The target is a TonB family protein from Alcaligenaceae.

Target sequence: MFVVRCLRWVGGLIAVLGFCGAAAAMQAEAKFSFDLARMSLHEALQKYSSLTGRSVIYDSGQMRGRYSSALQGQYTLDDALDLLIAGSGMEISYATARAVSLIMAPSAQSGRFAIAPSTASRPARQRYYGRLQAKLRRMLCADPALEAGAYRLVLQFRITPTPPSVDLLHVIASGRPELEPMILAALHGQPLEAPPPGFGQPVTLLIPARSGQQEGGCAP

Starting nanobody, numbered sequentially along the chain: EVQLVESGGGLVQPGGSLRLSCTASGMTGPLRGMGWYRQAPGNQRELAATIFSKGITYYADSVKGRFTISRDKNTVYLQMNSLKPEDTAVYYCHLRLRDDDGLYGSYWGQGTQVTVSS

Modelled complex:
């Protein structure tokens, strides 16, 4: 199964054997070679991103005084990142195959830093995320100065309970940090639809840069 | 609701051993990592050891070679050998989950006291 499907990507199809059963049992995620000393976390994350092609998104101001673990050996993308940031005081808030975002681990002073995943059903979460993303995209597109769609944008925020609105907004505009205060001003405090009961917070939205074909003031 | 129940703390003499355990229940997604933080009086909470979903482990330098972390399904164990007075702390079980949308969550136990003194 796997062998046949993998060969289709290389432009050749060889349907020789049902070897996919054994190949599936031996399948491993792609591993990367790492030889990184302990160093500043900012530098370590830049090297990780360069080696793997995976974007790592974080507030650079939170990197001060933080150090990576040393990392030698062959690891998958996820295992390497987990080891690299272990003990640094940072943790992953959101991850896809192509990008991850980091936040500071909650302060230990109160001992309260549980971040509960959403208890809302997957369909309810997906519907709300869709509406939320569409609304935020419309607000960003309404201001041409924000150049929405021209850069990768990460938004992390909380939703106030009554009335629901954008609160504690953090903005990362990749390669366009000068736009971050403008985006913050456009979105902070904006009213939102109420999330479904048990919706997990904080909310992280990744809005990718678009290879825009569409004109008209916004190319999401 | 996710719950973490720790056990195994107590008083032990220097050079002694303890084994902590923590059982998770009510998980709503795949486990990403499970481990132990510790907090000595007047200090910030620090990561002591963690085991990730594929069995790869991390140890803080201060415990490496003396502590061993292992996991059986929803239970993580911390075998603590050659204990020192500096290991005295409240030990908190820590769980990381990742949901099918890629969002991560952290969960904490109530803490169990470990005291190393003669």
């Amino acid at each position: 199964m796997f062998v046949v499907r993998c060969l289709r990507w290389v432009g050749g199809l060889i349907a020789v054997l049902g070897f996919c059963g054994a190949a599936a049992a031996m399948q491993a995620e792609a591993k990367f070679s790492f030889d990184l000393a302990r160093m500043s976390l900012h530098e370590a994350l830049q090297k990780y991103s360069s080696l793997t092609g995976r974007s790592v998104i974080y507030d650079s101001g939170q990197m001060r005084g933080r150090y990576s673990s040393a990392l030698q050996g062959q690891y998958t993308l996820d295992d390497a990142l987990d080891l690299l940031i272990a003990g640094s005081g940072m943790e992953i808030s959101y991850a896809t195959a192509r990008a991850v975002s980091l936040i500071m681990a909650p302060s230990a002073q109160s001992g309260r830093f549980a971040i509960a995943p959403s208890t809302a059903s997957r369909p309810a979460r997906q519907r709300y995320y869709g509406r939320l993303q569409a609304k935020l995209r419309r607000m960003l597109c309404a201001d041409p100065a924000l150049e929405a769609g021209a850069y990768r944008l990460v938004l992390q925020f909380r939703i106030t309970p009554t009335p629901p609105s954008v609160d504690l907004l953090h903005v990362i505009a990749s390669g366009r940090p000068e736009l971050e205060p403008m985006i913050l001003a456009a979105l902070h405090g904006q009213p939102l639809e109420a999330p479904p009961p048990g919706f997990g917070q904080p909310v992280t939205l990744l809005i990718p840069a678009r290879s825009g074909q569409q004109e008209g003031g916004c190319a999401p | 609701e996710v719950q973490l129940v720790e056990s195994g703390g107590g008083l032990v003499q220097p050079g002694g051993s303890l084994r902590l355990s923590c059982t998770a229940s009510g998980m709503t997604g795949p486990l990403r990592g499970m481990g132990w933080y510790r907090q000595a009086p007047g200090n910030q909470r620090e990561l002591a050891a963690t085991i990730f979903s594929k069995g790869i482990t991390y140890y803080a330098d201060s415990v490496k070679g003396r502590f061993t972390i292992s996991r059986d399904k929803n239970t993580v164990y911390l075998q603590m050998n050659s204990l020192k007075p500096e290991d005295t702390a409240v030990y908190y079980c820590h769980l990381r989950l990742r949901d099918d949308d890629g969002l991560y969550g952290s969960y904490w136990g109530q803490g169990t006291q470990v005291t190393v003194s003669s």

Every structure and binding outcome here is a computed prediction rather than a measurement.

## Variant 1: CDR2 and CDR3 together

Combining Phe52His, Arg96Lys, Arg98Gln and Tyr104Leu is predicted to diminish binding sharply. In the starting design, which serves as the template, Phe52 rests on the target's Asp82 and Leu83, Arg96 and Arg98 form salt bridges with its Glu91 and Asp78, and Tyr104 lies along its strand at Ile92, Ser93 and Ala95. The variant cannot be placed reliably on the target, and no single edit can be blamed.

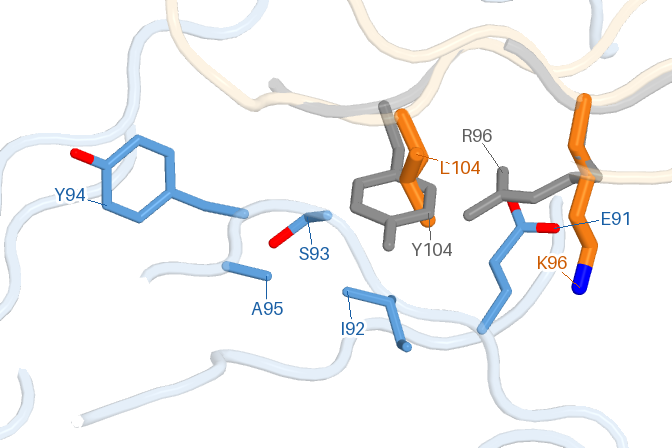
Tyr104Leu and Arg96Lys are overlaid on the earlier pose near target Glu91 to Ala95, with old side chains gray, new ones orange and target residues blue. These views use one predicted model apiece and draw its polar contacts as dashes; the discussion ignores those that don't recur across predictions.

## Variant 2: proline in CDR3

Ser106Pro is predicted to diminish binding greatly. The serine hydrogen-bonds to the target's Glu91, whereas proline has no donor and restricts the backbone. Either difference could matter in this template, but the variant's pose is too uncertain to tell.

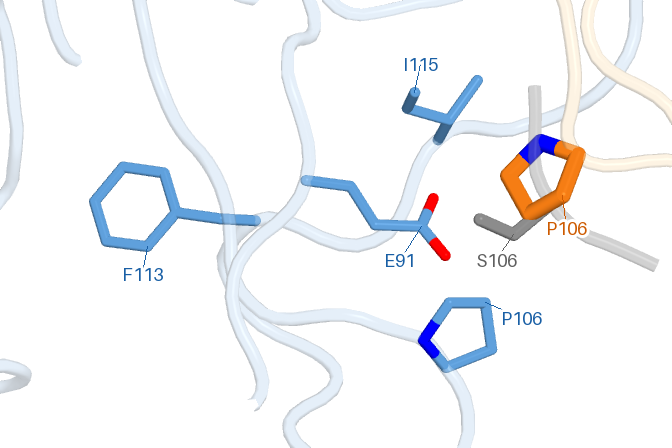
Ser106Pro is shown with target Glu91, Pro106, Phe113 and Ile115.

## Variant 3: aromatics for charges

With Arg32Tyr, Arg98His, Asp99Trp and Asp100Tyr, predicted binding diminishes steeply, and no dependable pose emerges. In the template, CDR1's Arg32 pairs with the target's Asp79 and Asp82, and Arg98 with its Asp78. Asp100 pairs with target Arg122, while Asp99 only grazes Arg125. Losing so many complementary charges together is a plausible cause.

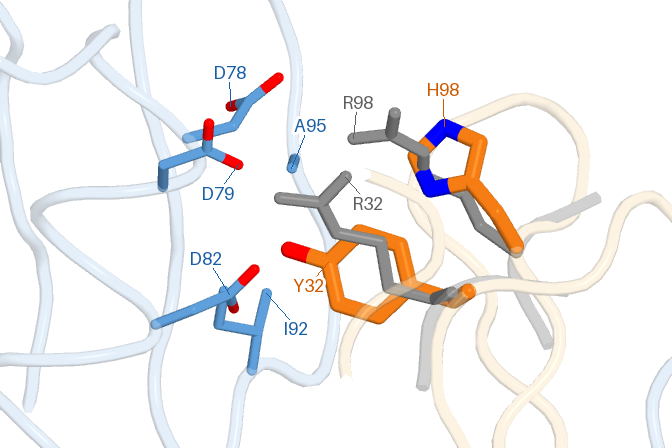
Arg32Tyr and Arg98His are overlaid on the earlier pose near target Asp78, Asp79 and Asp82.

## Variant 4: position 104

Tyr104Met, in CDR3, is predicted to diminish binding. Methionine keeps the backbone hydrogen bond to target Ser93 and the packing on Ile92 and Ser93, but loses Ala95. The pose shifts, and the binder's Arg32 trades its salt bridge with Asp79 for one with Asp78. A flat ring may brace this strand better than a flexible chain does.

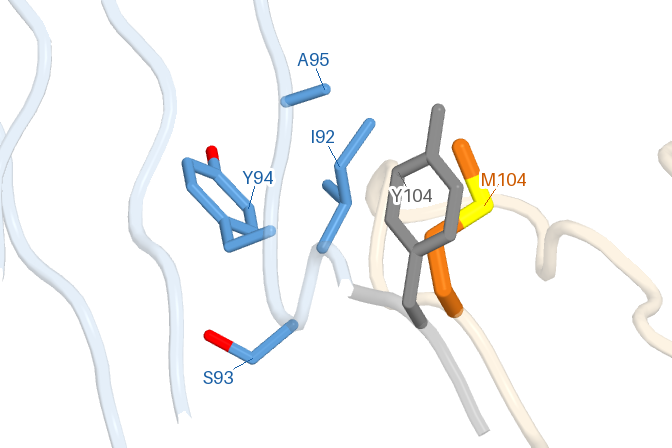
Tyr104Met is shown beside target Ile92, Ser93, Tyr94 and Ala95.

## Variant 5: position 54

The CDR2 edit Lys54Ser is predicted to boost binding. Lysine forms a salt bridge with the target's Glu29, while serine instead hydrogen-bonds to Asp79, on the helix the binder already grips. A short polar contact there may be worth more than an ion pair made by a long, mobile side chain. This variant becomes the template.

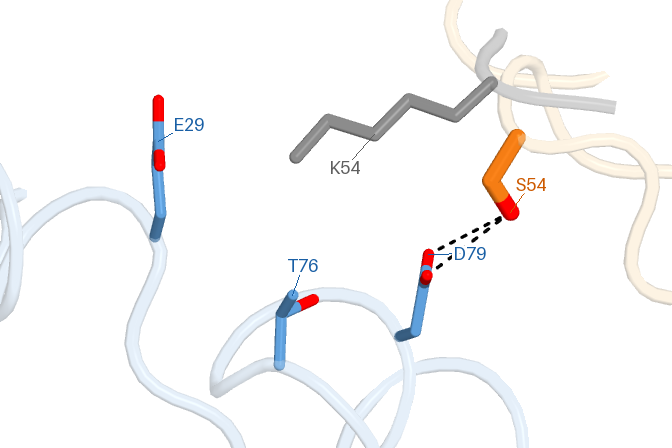
Lys54Ser is shown with target Glu29, Thr76 and Asp79.

## Variant 6: position 98

Arg98Tyr, in CDR3, is predicted to diminish binding severely. The salt bridge to target Asp78 disappears, and tyrosine finds no lasting contact in its place. Added packing of the binder's Tyr104 on Ala95 does not compensate, suggesting that the positive charge matters here.

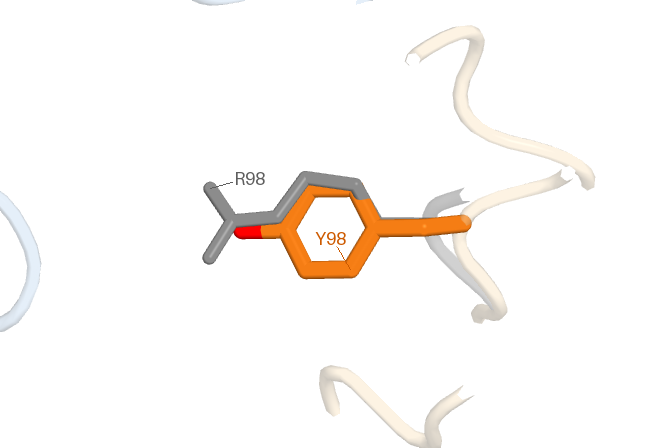
Arg98Tyr is shown with the old binder laid onto the new pose and no target residue near enough to draw.

## Variant 7: histidine in CDR2

Ser54His is predicted to diminish binding. Histidine still hydrogen-bonds to target Asp79, but the binder moves: its Arg32 loses a hydrogen bond to the Asp78 backbone, and its framework Trp108 meets the target's Pro106. Since serine outperforms both lysine and histidine, small size probably counts alongside the hydrogen bond.

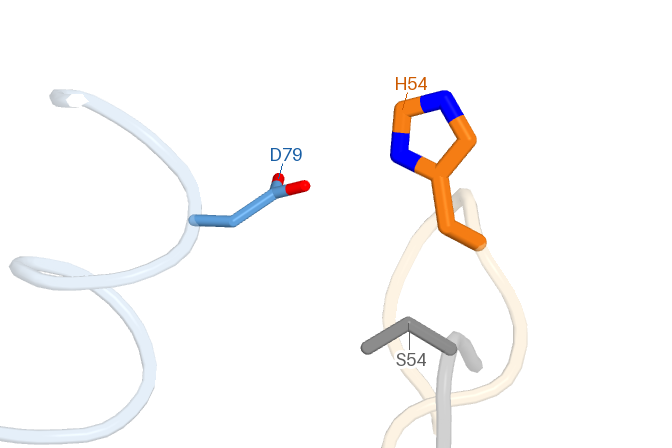
Ser54His is shown next to target Asp79.

## Variant 8: mostly CDR2

Together, Ser54Lys, Ile56Arg, Tyr58Phe and Leu103Val are predicted to diminish binding markedly. Lys54 returns to target Glu29, abandoning Asp79. Where Ile56 packs on the target's Tyr75, Asp79 and Leu83, arginine keeps only Tyr75 and nears the like-charged Lys31. Phe58 covers Leu83 and Ala86 instead of Ala86 and Gly87, and CDR3's Val103 packs on Tyr94, which leucine only brushes. The changes at 54 and 56 look unfavorable, though their shares cannot be separated.

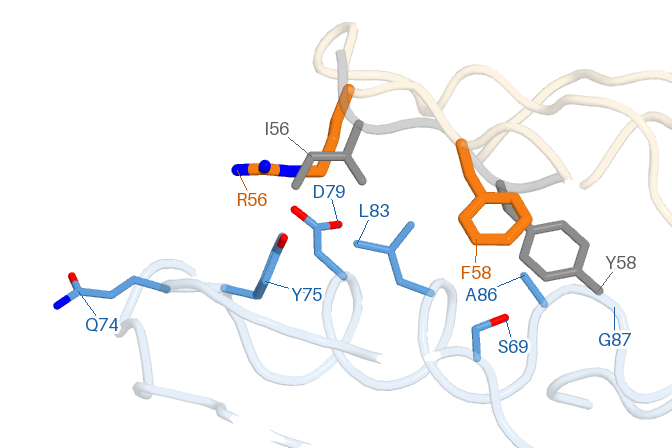
Ile56Arg and Tyr58Phe are shown near target Tyr75, Asp79, Leu83, Ala86 and Gly87.

## Variant 9: position 52

Phe52Tyr, in CDR2, is predicted to boost binding. The ring stays on target Asp82 but loses Leu83, and the binder's Tyr58 loses Gly87. These contacts do not explain the gain, although a hydroxyl could suit the acidic surroundings. Tyr52 joins Ser54 in the template.

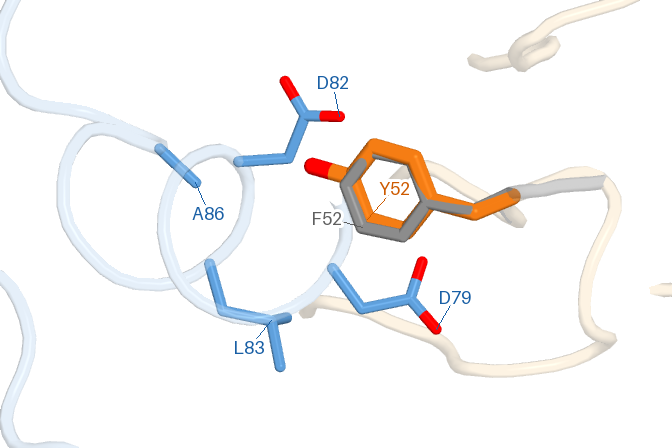
Phe52Tyr is shown near target Asp79, Asp82, Leu83 and Ala86, with the old binder laid onto the new pose.

## Variant 10: edits in all three CDRs

Arg32Ser, Tyr52Lys, Tyr58Val and His94Ser are jointly predicted to diminish binding by a wide margin. Ser32 keeps none of arginine's contacts with the target's Asp78, Asp79 and Asp82. Lys52 still packs on Asp82, but Val58 hardly reaches Ala86, and Ser94 loses histidine's faint touch on Glu91. The pose shifts, perhaps because the shorter side chains no longer hold the helix.

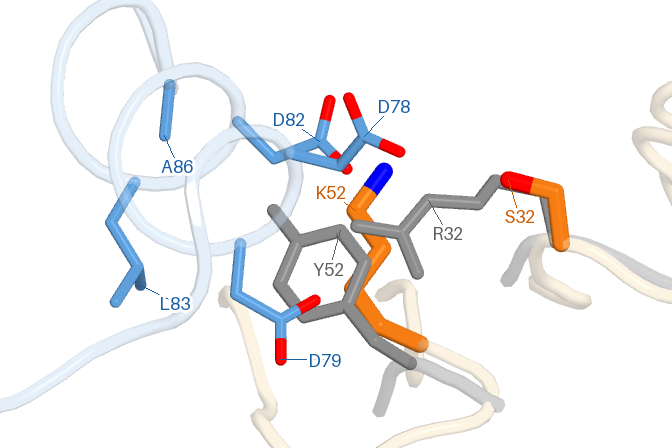
Tyr52Lys and Arg32Ser are shown with target Asp78, Asp79, Asp82, Leu83 and Ala86.

## Variant 11: position 106 on this template

Ser106Pro is again predicted to diminish binding greatly. Proline packs on target Glu91 instead of hydrogen-bonding to it, and the pose shifts. The binder's Gly102 and Tyr104 lose their backbone hydrogen bonds to Ala95 and Ser93, while Leu103 replaces Tyr104 on Ile92. With these neighbors, proline appears to pull CDR3 out of alignment with the target strand.

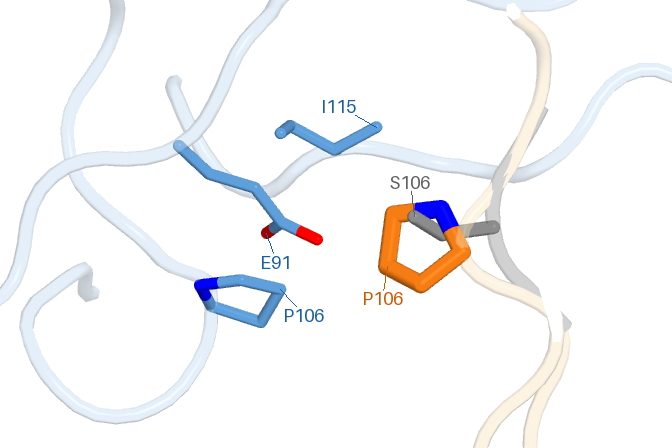
Ser106Pro is shown near target Glu91, Pro106 and Ile115, with the old binder laid onto the new pose.

## Variant 12: position 96

Arg96Lys, in CDR3, leaves predicted binding essentially unchanged. Arginine packs and pairs with target Glu91 and hydrogen-bonds to the Ile92 backbone, whereas lysine forms a salt bridge with Asp82. Either acid seems an adequate partner for a positive charge here. The template keeps Arg96.

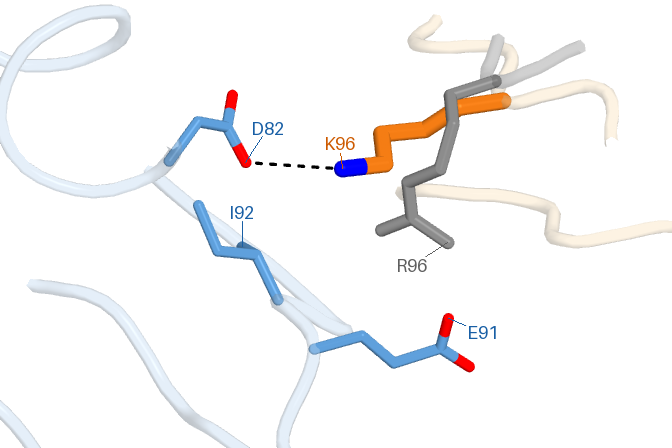
Arg96Lys is shown with target Asp82, Glu91 and Ile92.

## Variant 13: position 98 on this template

Arg98Tyr is once more predicted to diminish binding strongly. It removes a like charge near the target's Arg54, but also the salt bridge to Asp78, and tyrosine makes no stable contact. As the pose shifts, the binder's Tyr104 gains packing on Ala95 and its Arg96 loses packing on Glu91. The salt bridge apparently outweighs the repulsion.

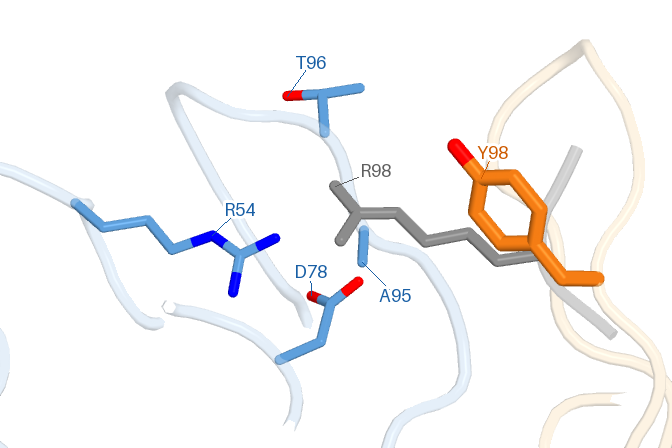
Arg98Tyr is shown with target Arg54, Asp78, Ala95 and Thr96.

## Variant 14: small residues and a proline

The combination of Gly33Ser, Ile56Val, Gly105Ser and Ser106Pro is predicted to boost binding. Val56 keeps isoleucine's packing on the target's Tyr75, Asp79 and Leu83. Positions 33 and 105 make no persistent target contact before or after, and Pro106 only skims Glu91. The binder's Tyr52 regains Leu83, while its Arg96 loses packing on Glu91 and the hydrogen bond to Ile92.

This time the backbone bonds to the target strand survive. Replacing the neighboring glycine may let CDR3 accommodate proline, but no edit can be credited individually. All four enter the template.

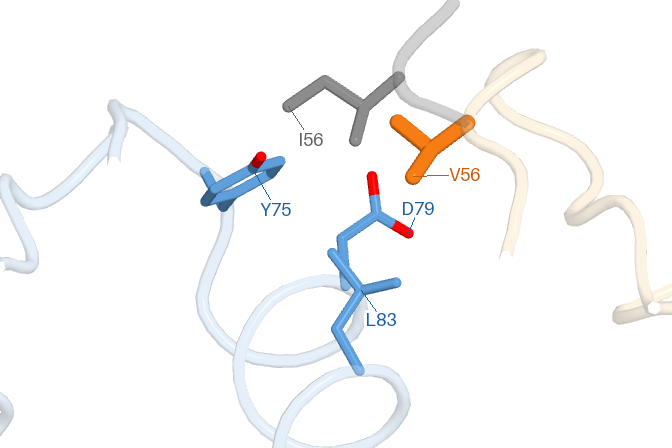
Ile56Val is shown against target Tyr75, Asp79 and Leu83.

## Variant 15: position 58

Tyr58His, in CDR2, is predicted to diminish binding substantially. Tyrosine packs on the target's Leu83 and Ala86, while histidine reaches only Ala86. The smaller, more polar ring is probably a poorer cover for this hydrophobic patch.

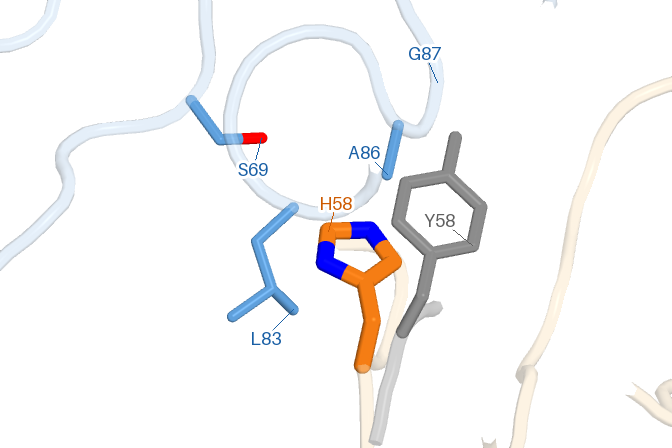
Tyr58His is shown with target Ser69, Leu83, Ala86 and Gly87.

## The resulting design

Variant 14 is the best overall, with a confidently modelled interface and far stronger predicted binding than the start. It carries Gly33Ser, Phe52Tyr, Lys54Ser, Ile56Val, Gly105Ser and Ser106Pro.

Final sequence: EVQLVESGGGLVQPGGSLRLSCTASGMTGPLRSMGWYRQAPGNQRELAATIYSSGVTYYADSVKGRFTISRDKNTVYLQMNSLKPEDTAVYYCHLRLRDDDGLYSPYWGQGTQVTVSS

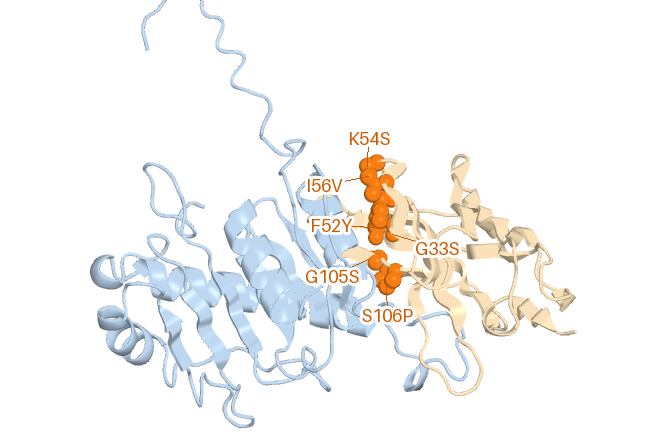
The final complex is shown with the target pale blue, the binder pale orange and side chains that differ from the start as orange spheres.

## What this target wants

The predictions favor positive charge facing the target helix's Asp78, Asp79 and Asp82. The binder's Arg32 contacts all three, Arg98 pairs with Asp78, and Arg96, where lysine did about as well in an earlier template, pairs with Asp82. Position 54 does best with a small hydrogen-bonding side chain, serine, toward Asp79.

Beside these charges, the target's Tyr75, Leu83 and Ala86 call for hydrophobic cover, supplied by the binder's Tyr52, Val56, Tyr58 and framework Leu47. Along the target strand, the models favor backbone hydrogen bonds from the binder's Gly102 and Tyr104 to Ala95 and Ser93, with tyrosine preferred over methionine at 104.

The predictions argue against tyrosine at 98, histidine at 58 and long or bulky residues at 54. Removing Arg32 or putting arginine at 56 also looks risky, though both were tried only in combinations. Proline at 106 is disfavored alone and is tolerated only alongside other edits, with the strand pairing intact.